# Mutating a nanobody against a DUF6455 domain-containing protein

The target is a DUF6455 domain-containing protein.

Target sequence: MGIVERVGMRLERQSHLMSVMMERLGVDQERAGQEQLGLGLARAVRSCMFCHHSAECEEWLSAHGERQPEAGPEFCGNRRFFGAHS

Starting nanobody, numbered sequentially along the chain: QVQLQESGGGLVQPGGSLRLSCAASGFNIDDYFVYWVRQAPEKGLEWVSTIFLRFGIIYYKDSVKGRFTVSRDNAKNTLYLQMNSLKPEDAAQYYCAREKDEDGGELYRGQGTQVTVSS

Here is the predicted structure of the unmutated complex.
């Protein structure tokens, strides 16, 4: 598997993790998307694309799979954005 | 010069379909976040979709999810919005947009294309 394919697979994984995190935290995608007409979501996606905590994110999501937590993990660069729209 | 041109709007009955086009010039449409937004008469701009085609990232407003689908034609540098099962609340002027710079919060957008849904 080549480097380009591995980078593409990582970015798809990061996007998936963000979507799952938003669902788990009860983020209102409508409100999140309306922030600056989609620009808020774009910044959140960029944060996840370059995030170095994907393994921690995956473990956190596994540990919180059965209930909606009040707040996202402290390592998450999008914690405030998600909290503002949950 | 960065330009976006929307087309494909029209008049349809409830339940009908339209395909909107967003033709980009001055940049590669794959390499930027692109947005669909819409505005109904006497209302503010409403977010519809956030897209980054190079990495297959597409988010939709909840009320259009499952009915609207984004696609592209790389040969024409053009993004499409396929709108199925149209409802009266979808009637609006539709714009595609690209961020002018990441920190500015301003958008390039076209003149828009009108979607009218009436029985």
């Amino acid at each position: 598997m080549g480097i380009v394919e591995r980078v593409g697979m990582r970015l798809e994984r990061q996007s998936h993790l963000m979507s799952v995190m938003m669902e788990r935290l009860g983020v209102d995608q409508e409100r999140a998307g309306q922030e600056q007409l989609g620009l808020g979501l774009a910044r959140a996606v960029r944060s996840c694309m370059f995030c170095h905590h994907s393994a921690e994110c995956e473990e956190w999501l596994s540990a919180h799979g059965e209930r909606q937590p009040e707040a996202g993990p402290e390592f998450c660069g999008n914690r405030r954005f998600f909290g503002a729209h949950s | 010069q960065v330009q976006l041109q929307e087309s494909g709007g029209g008049l349809v009955q409830p339940g009908g379909s339209l395909r909107l086009s967003c033709a980009a010039s001055g940049f590669n449409i794959d390499d930027y976040f692109v947005y669909w937004v819409r505005q109904a008469p006497e209302k503010g701009l409403e977010w519809v979709s956030t897209i980054f085609l190079r990495f297959g990232i597409i988010y939709y407003k909840d009320s259009v999810k499952g009915r609207f689908t984004v696609s592209r034609d790389n040969a024409k540098n053009t993004l499409y919005l396929q709108m199925n099962s149209l409802k009266p609340e979808d009637a609006a002027q539709y714009y595609c947009a690209r961020e002018k710079d990441e920190d500015g919060g301003e958008l390039y957008r076209g003149q828009g294309t009108q979607v009218t849904v009436s029985s």

Every structure and binding outcome here is predicted by computation, and none has been measured.

## 1. Phe33 to Leu and Leu107 to Phe

The first mutant changes Phe33 to Leu in CDR1 and Leu107 to Phe in CDR3, and predicted affinity falls sharply. In the starting design, our first parent, Phe33 lies against Ala42, Val45 and Arg46 on a target helix, while Leu107 rests on the target's Leu39. The mutant cannot be placed on the target with confidence. Leucine may cover the helix less well than a flat ring, but either mutation could be responsible.

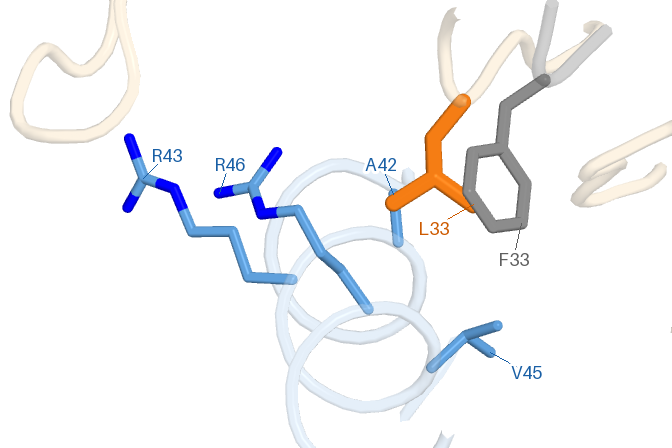
Phe33 to Leu, with the old side chain in gray, the new one in orange, and target residues Ala42, Arg43, Val45 and Arg46 in blue. Here and below, any dashes link polar atoms that lie close in one sampled model; the description keeps to bonds found in a majority of the models.

## 2. Phe33 to Tyr and Glu99 to Val

Combining Phe33 to Tyr with Glu99 to Val gives a large predicted loss. In the parent, Glu99 of CDR3 leans on the target's Leu39 and forms a salt bridge with its Arg46. Valine cannot keep that charge pair, and tyrosine brings a hydroxyl to a largely nonpolar contact. Both are plausible costs, but there is no reliable model of the complex to tell them apart.

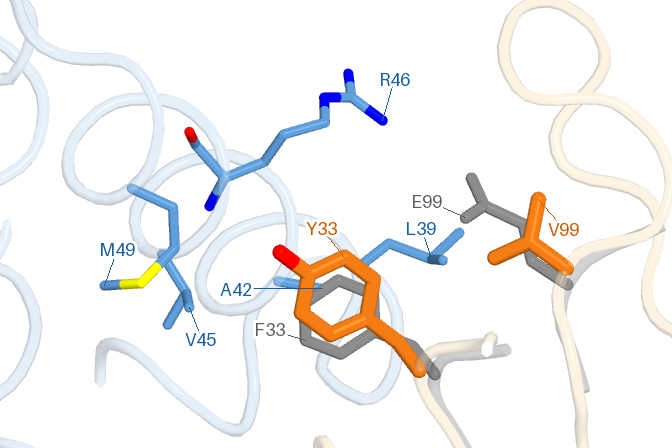
Phe33 to Tyr and Glu99 to Val, with target residues Leu39, Ala42, Val45, Arg46 and Met49.

## 3. Phe33 to Asp and Thr50 to Tyr

With Phe33 to Asp and Thr50 to Tyr, predicted affinity drops steeply. No convincing binding mode emerges. Aspartate replaces the ring over the target helix with a short, charged group that is costly to bury. Thr50, in CDR2, only grazes the target's Gly38 and Leu41, and there may be too little room there for tyrosine.

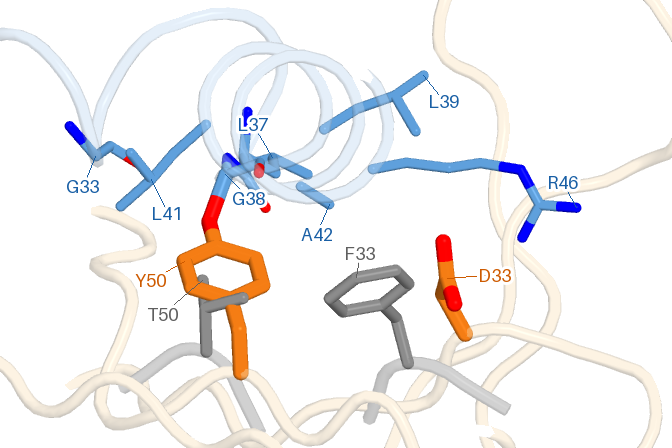
Thr50 to Tyr and Phe33 to Asp, with target residues including Gly38, Leu41, Ala42 and Arg46.

## 4. Phe33 to Tyr and Tyr59 to Leu

Pairing Phe33 to Tyr with Tyr59 to Leu produces a heavy predicted loss. The parent's Tyr59, in CDR2, hydrogen bonds to the target's Ser19 and lies against its Gln29 and Leu41. Leucine cannot make that bond, and the mutant's placement is again uncertain. The shared fate of the Phe33 mutants suggests that phenylalanine matters here, although each carries a second mutation.

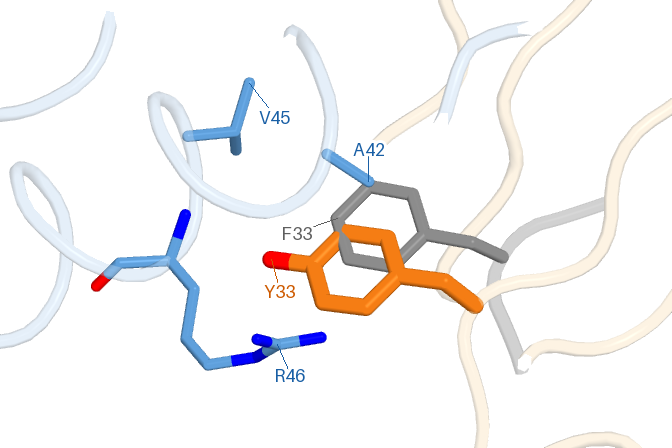
Phe33 to Tyr, beside target residues Ala42, Val45 and Arg46.

## 5. Ile57 to Val and Gly105 to Thr

This mutant changes Ile57 to Val in CDR2 and Gly105 to Thr in CDR3, and predicted affinity rises. Ile57 contacts the target's polar Ser15, whereas the shorter valine meets its Val45, a more natural partner for a hydrocarbon side chain. Residue 105 only brushes the target's Leu39 before and after. The visible change is therefore at 57, though the credit cannot be divided. Both mutations go forward in the new parent.

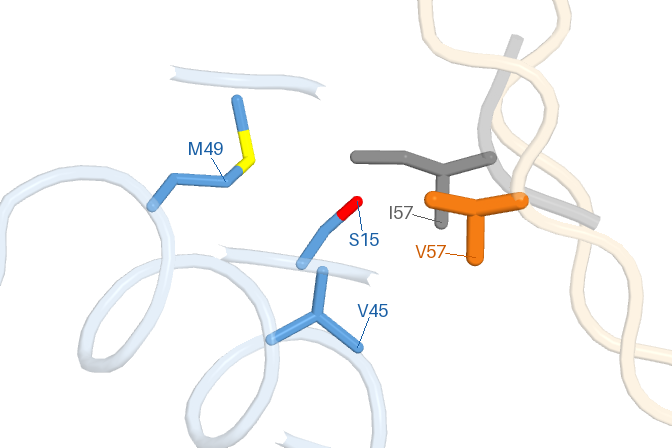
Ile57 to Val, with target residues Ser15, Val45 and Met49.

## 6. Phe52 to Tyr and Phe55 to Met

Two CDR2 mutations, Phe52 to Tyr and Phe55 to Met, together bring a predicted loss. Tyr52 settles against the target's Met49, which Phe52 hardly reaches. In the parent, Phe55 spans the target's Gly8, Leu11, Glu12 and Met49. Methionine keeps Leu11 and Met49 but exchanges the others for Ser15 and Val45. A ring may suit the shallow helix surface at Gly8 better than a flexible chain does, though this pair does not isolate that effect.

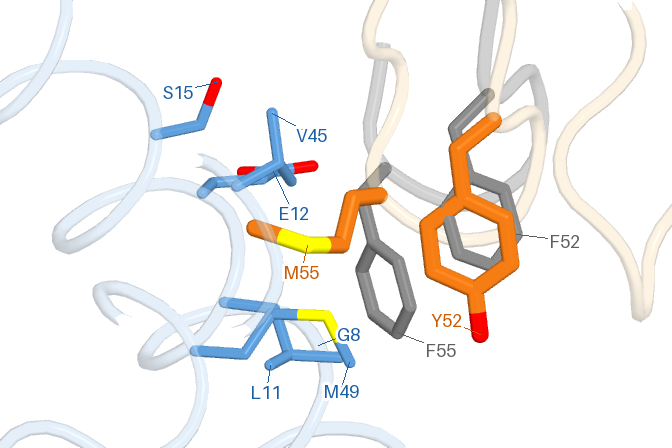
Phe55 to Met and Phe52 to Tyr, with target residues Gly8, Leu11, Glu12, Ser15, Val45 and Met49.

## 7. Thr50 to Trp

Thr50 to Trp, on its own, sends predicted affinity far below the parent's. Threonine sits just within reach of the target's Gly38 and Leu41, and with tryptophan in its place no dependable complex is modelled. The likely reason is steric: the indole needs more space than this site offers and would hold the surrounding surfaces apart.

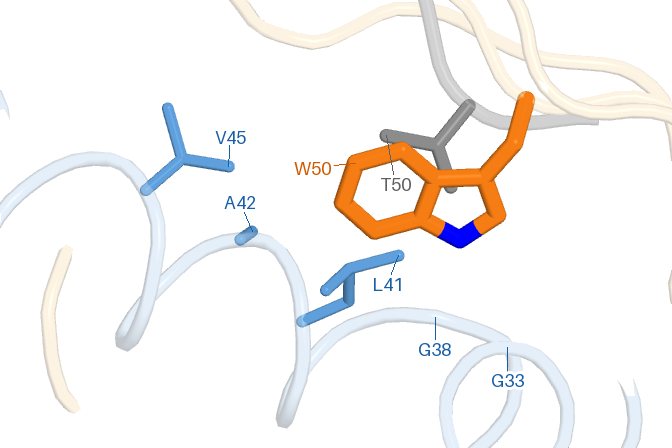
Thr50 to Trp, with target residues Gly33, Gly38, Leu41, Ala42 and Val45.

## 8. Val57 to Met and Thr105 to Asp

Changing Val57 to Met and Thr105 to Asp causes a large predicted loss. Met57 leaves the target's Val45 and extends to Leu11, Ser15 and Met49, into ground occupied by the binder's Phe55. Phe55 loses Met49, and the binder's Tyr59 turns to Val45, giving up its Ser19 hydrogen bond and its Gln29 contact. Asp105 merely skims the target's Gln36, Leu39 and Arg43. The long methionine appears to crowd its neighbors, and the aspartate may add a cost of its own.

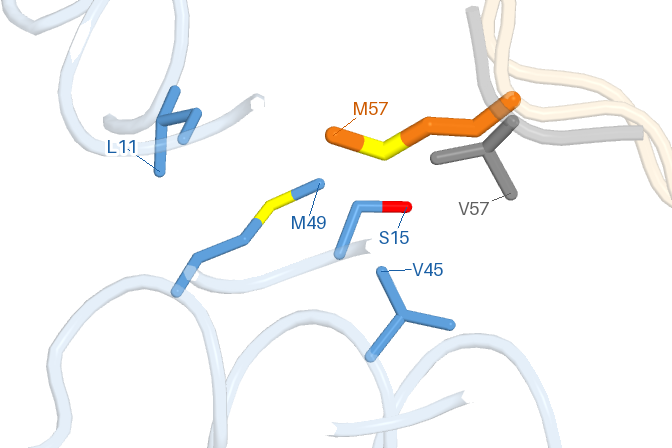
Val57 to Met, with target residues Leu11, Ser15, Val45 and Met49.

## 9. Phe55 to Tyr and Val57 to Met

When Phe55 to Tyr accompanies Val57 to Met, predicted affinity falls. Tyr55 lies on the target's Val7, Gly8 and Leu11, away from Glu12 and Met49. Met57 again reaches Leu11, Ser15 and Met49, and the binder's Tyr59 again trades Ser19 and Gln29 for Val45. Seeing the same rearrangement with a different companion mutation points to Met57 as its cause.

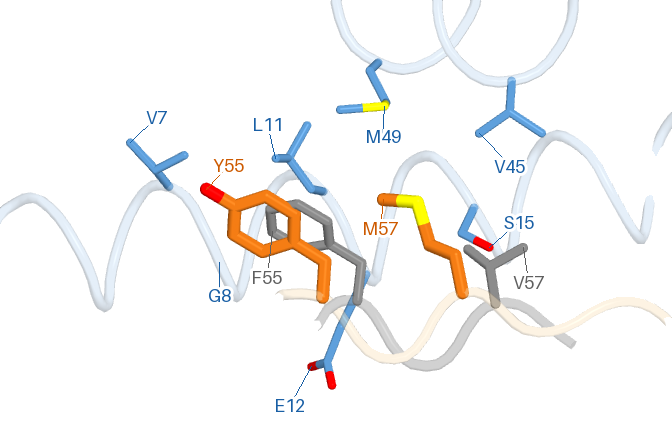
Phe55 to Tyr and Val57 to Met, with target residues including Val7, Leu11, Ser15, Val45 and Met49.

## 10. Gly104 to Leu and Thr105 to Phe

Gly104 to Leu and Thr105 to Phe, both in CDR3, leave predicted affinity about where it was. Gly104 lightly touches the target's Leu39 and Arg43, while leucine finds no lasting partner. Phe105 picks up the target's Gln36 in place of threonine's glancing contact with Leu39. This stretch seems to lie at the rim, where extra bulk is tolerated but earns little. The parent is kept.

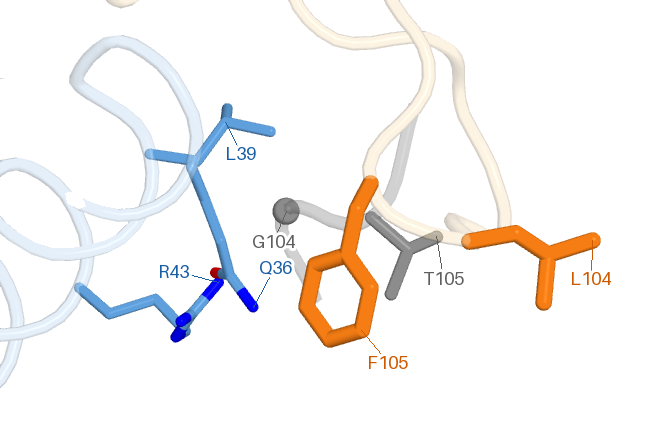
Thr105 to Phe and Gly104 to Leu, with target residues Gln36, Leu39 and Arg43.

## 11. Tyr59 to Ile

The single mutation Tyr59 to Ile lowers predicted affinity. Isoleucine still meets the target's Gln29 and Leu41, but loses Met18 and the hydrogen bond to Ser19. Elsewhere, the binder's Phe55 leaves target Gly8, and its Asp62 loses a backbone hydrogen bond with target Glu30. New contacts, including a salt bridge from binder Glu102 to target Arg46, do not compensate. Tyrosine's reach and polar tip probably both suit this partly polar patch.

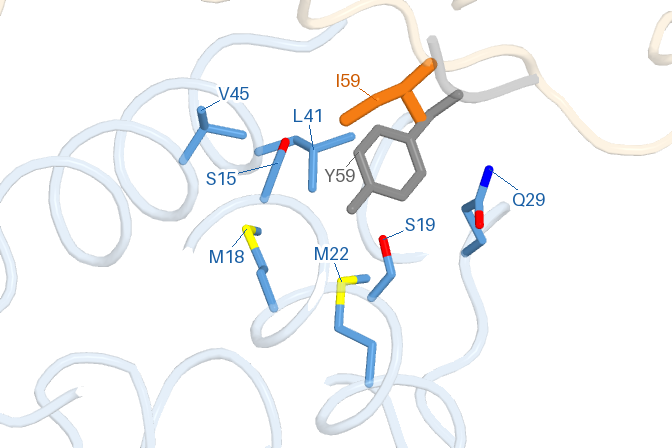
Tyr59 to Ile, with target residues including Met18, Ser19, Gln29 and Leu41.

## 12. Thr50 to Lys and Tyr59 to Ile

Thr50 to Lys together with Tyr59 to Ile gives a severe predicted loss. The nanobody docks differently, with Ile59 now on the target's Gly38 and Leu39, and Lys50 making no consistent contact. Since Ile59 alone costs less, lysine probably does the additional damage, being too long and too charged for threonine's place.

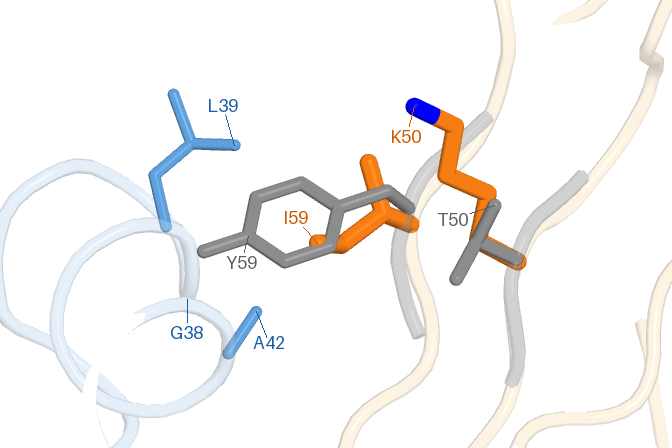
Tyr59 to Ile and Thr50 to Lys, with the old binder laid onto the new pose beside target residues Gly38, Leu39 and Ala42.

## 13. Thr50 to Ser

Trimming Thr50 to Ser makes no appreciable difference to predicted affinity. Serine stays near the target's Gly38 but no longer reaches Leu41. The binder's Phe52 gains the target's Leu41, Ala42 and Val45, while its Tyr35 loses Ala42 and its Trp47 loses Gly38 and Leu41. These shifts seem to cancel, consistent with a site that mainly needs a small residue. Threonine stays.

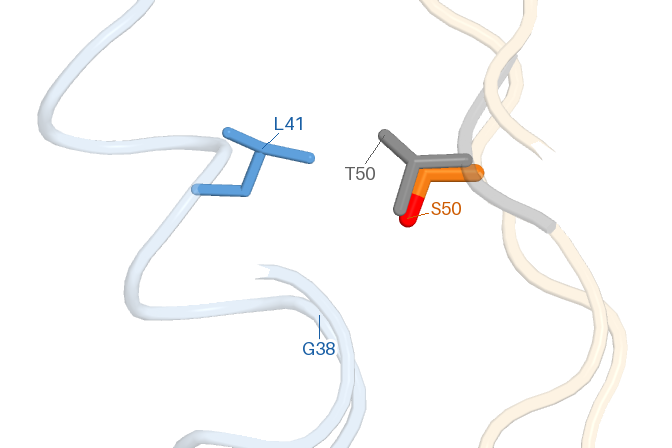
Thr50 to Ser, next to target residues Gly38 and Leu41.

## 14. Val34 to Leu

Val34 to Leu, in CDR1, yields a predicted gain. Neither side chain makes sustained contact with the target, so the effect is presumably indirect. The binder's Phe33 and Phe52 now both engage the target's Met49, and Thr50 closes onto its Leu41. This position usually faces the nanobody core, where a larger residue could adjust how the neighboring side chains are presented. This mutant becomes the parent.

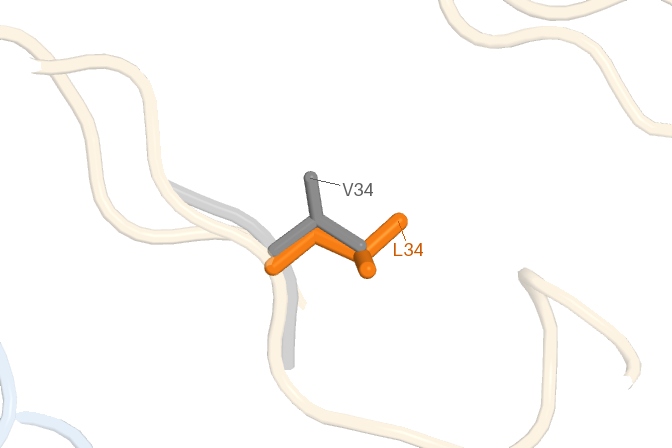
Val34 to Leu, with no target residue close enough to be drawn.

## 15. Leu107 to Asp

Mutating Leu107 to Asp reduces predicted affinity. Leucine makes a hydrophobic contact with the target's Leu39, which aspartate scarcely touches. Binder Phe33 also loses target Met49, and binder Glu102 comes away from target Arg46. A carboxylate is likely a poor cover for Leu39, and the disturbance seems to spread beyond that site.

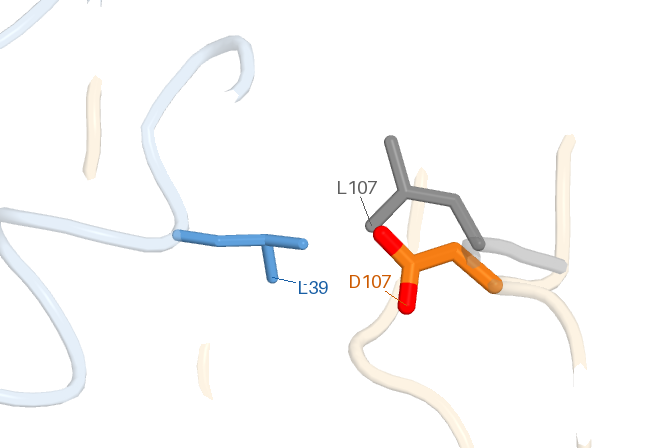
Leu107 to Asp, beside target residue Leu39.

## 16. Phe52 to Tyr and Glu102 to Asp

With Phe52 to Tyr in CDR2 and Glu102 to Asp in CDR3, predicted affinity rises. Tyr52 keeps the contact with the target's Met49, while the shorter Asp102 lets go of its Arg46. The binder's Phe33 also loses Met49, and its Phe55 loses target Gly8. These contacts do not explain the gain, and neither mutation can be credited alone. Both pass into the new parent.

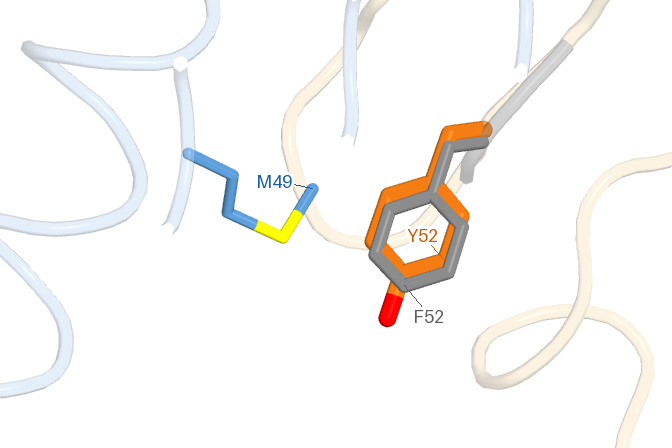
Phe52 to Tyr, beside target residue Met49.

## 17. Phe55 to Met

Made alone, Phe55 to Met brings a large predicted loss. The parent's Phe55 lies against the target's Leu11, Glu12 and Met49 and makes a backbone hydrogen bond to its His16. Methionine loses Glu12 and that bond, and picks up Ser15 and Val45. The binder's Tyr59 now hydrogen bonds to target Ser19 instead of simply resting on it, without making up the difference. This supports a preference for the ring and suggests that Met55 was also the liability in mutant 6.

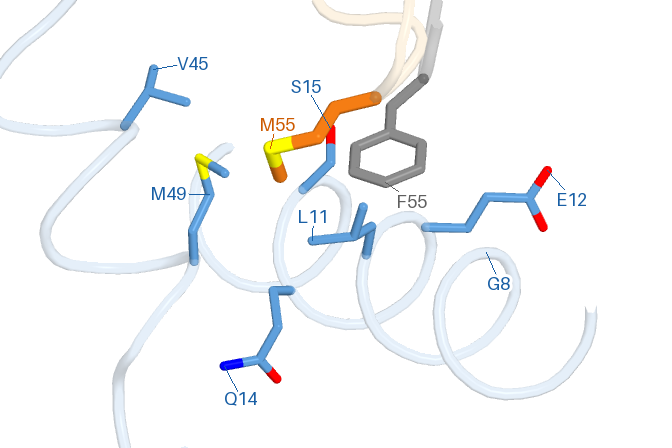
Phe55 to Met, with target residues including Leu11, Glu12, Ser15, Val45 and Met49.

## What this target wants from a binder

The best design is mutant 16, with predicted affinity far above that of the start and a confidently modelled interface. It carries Val34 to Leu, Phe52 to Tyr, Ile57 to Val, Glu102 to Asp and Gly105 to Thr.

Final sequence: QVQLQESGGGLVQPGGSLRLSCAASGFNIDDYFLYWVRQAPEKGLEWVSTIYLRFGVIYYKDSVKGRFTVSRDNAKNTLYLQMNSLKPEDAAQYYCAREKDDDGTELYRGQGTQVTVSS

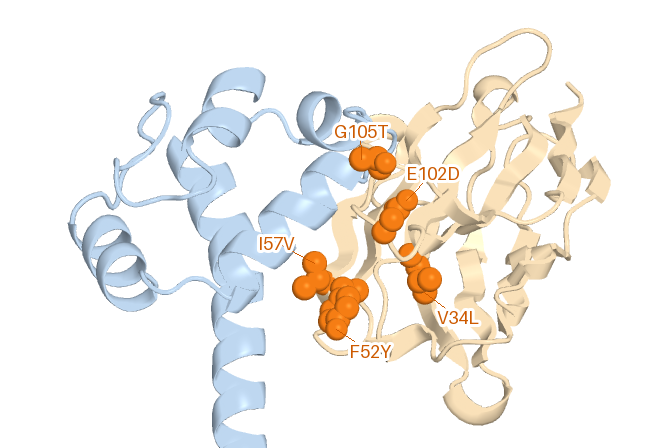
The whole final complex, with the target in pale blue, the binder in pale orange and the side chains that differ from the start as orange spheres.

The predictions favor an aromatic face against the target's helices. The clearest cases are the binder's Phe55, over target Leu11, Glu12 and Met49, and its Tyr59, against target Met18, Ser19, Gln29 and Leu41. Phe33, on target Ala42, Val45 and Arg46, also looks worth keeping, though the evidence comes only from double mutants. Tyr52 completes the cover of Met49. The target's Leu39 is best served by a hydrophobic partner at binder position 107, and its Arg46 pairs with the binder's Glu99.

Several contacts were never varied. The binder's Tyr35, Leu45 and Trp47 hold the target segment from Gly33 to Ala42, and its Lys61 forms a salt bridge with target Glu30.

Among the rings, the predictions favor compact side chains: threonine or serine at binder position 50 and valine at 57, with leucine at 34 behind the binding face. Positions 104 and 105 accept hydrophobic bulk without predicted benefit. The models argue against a large or charged residue at 50, methionine at 55 and probably at 57, an aliphatic replacement for Tyr59, and aspartate at 107.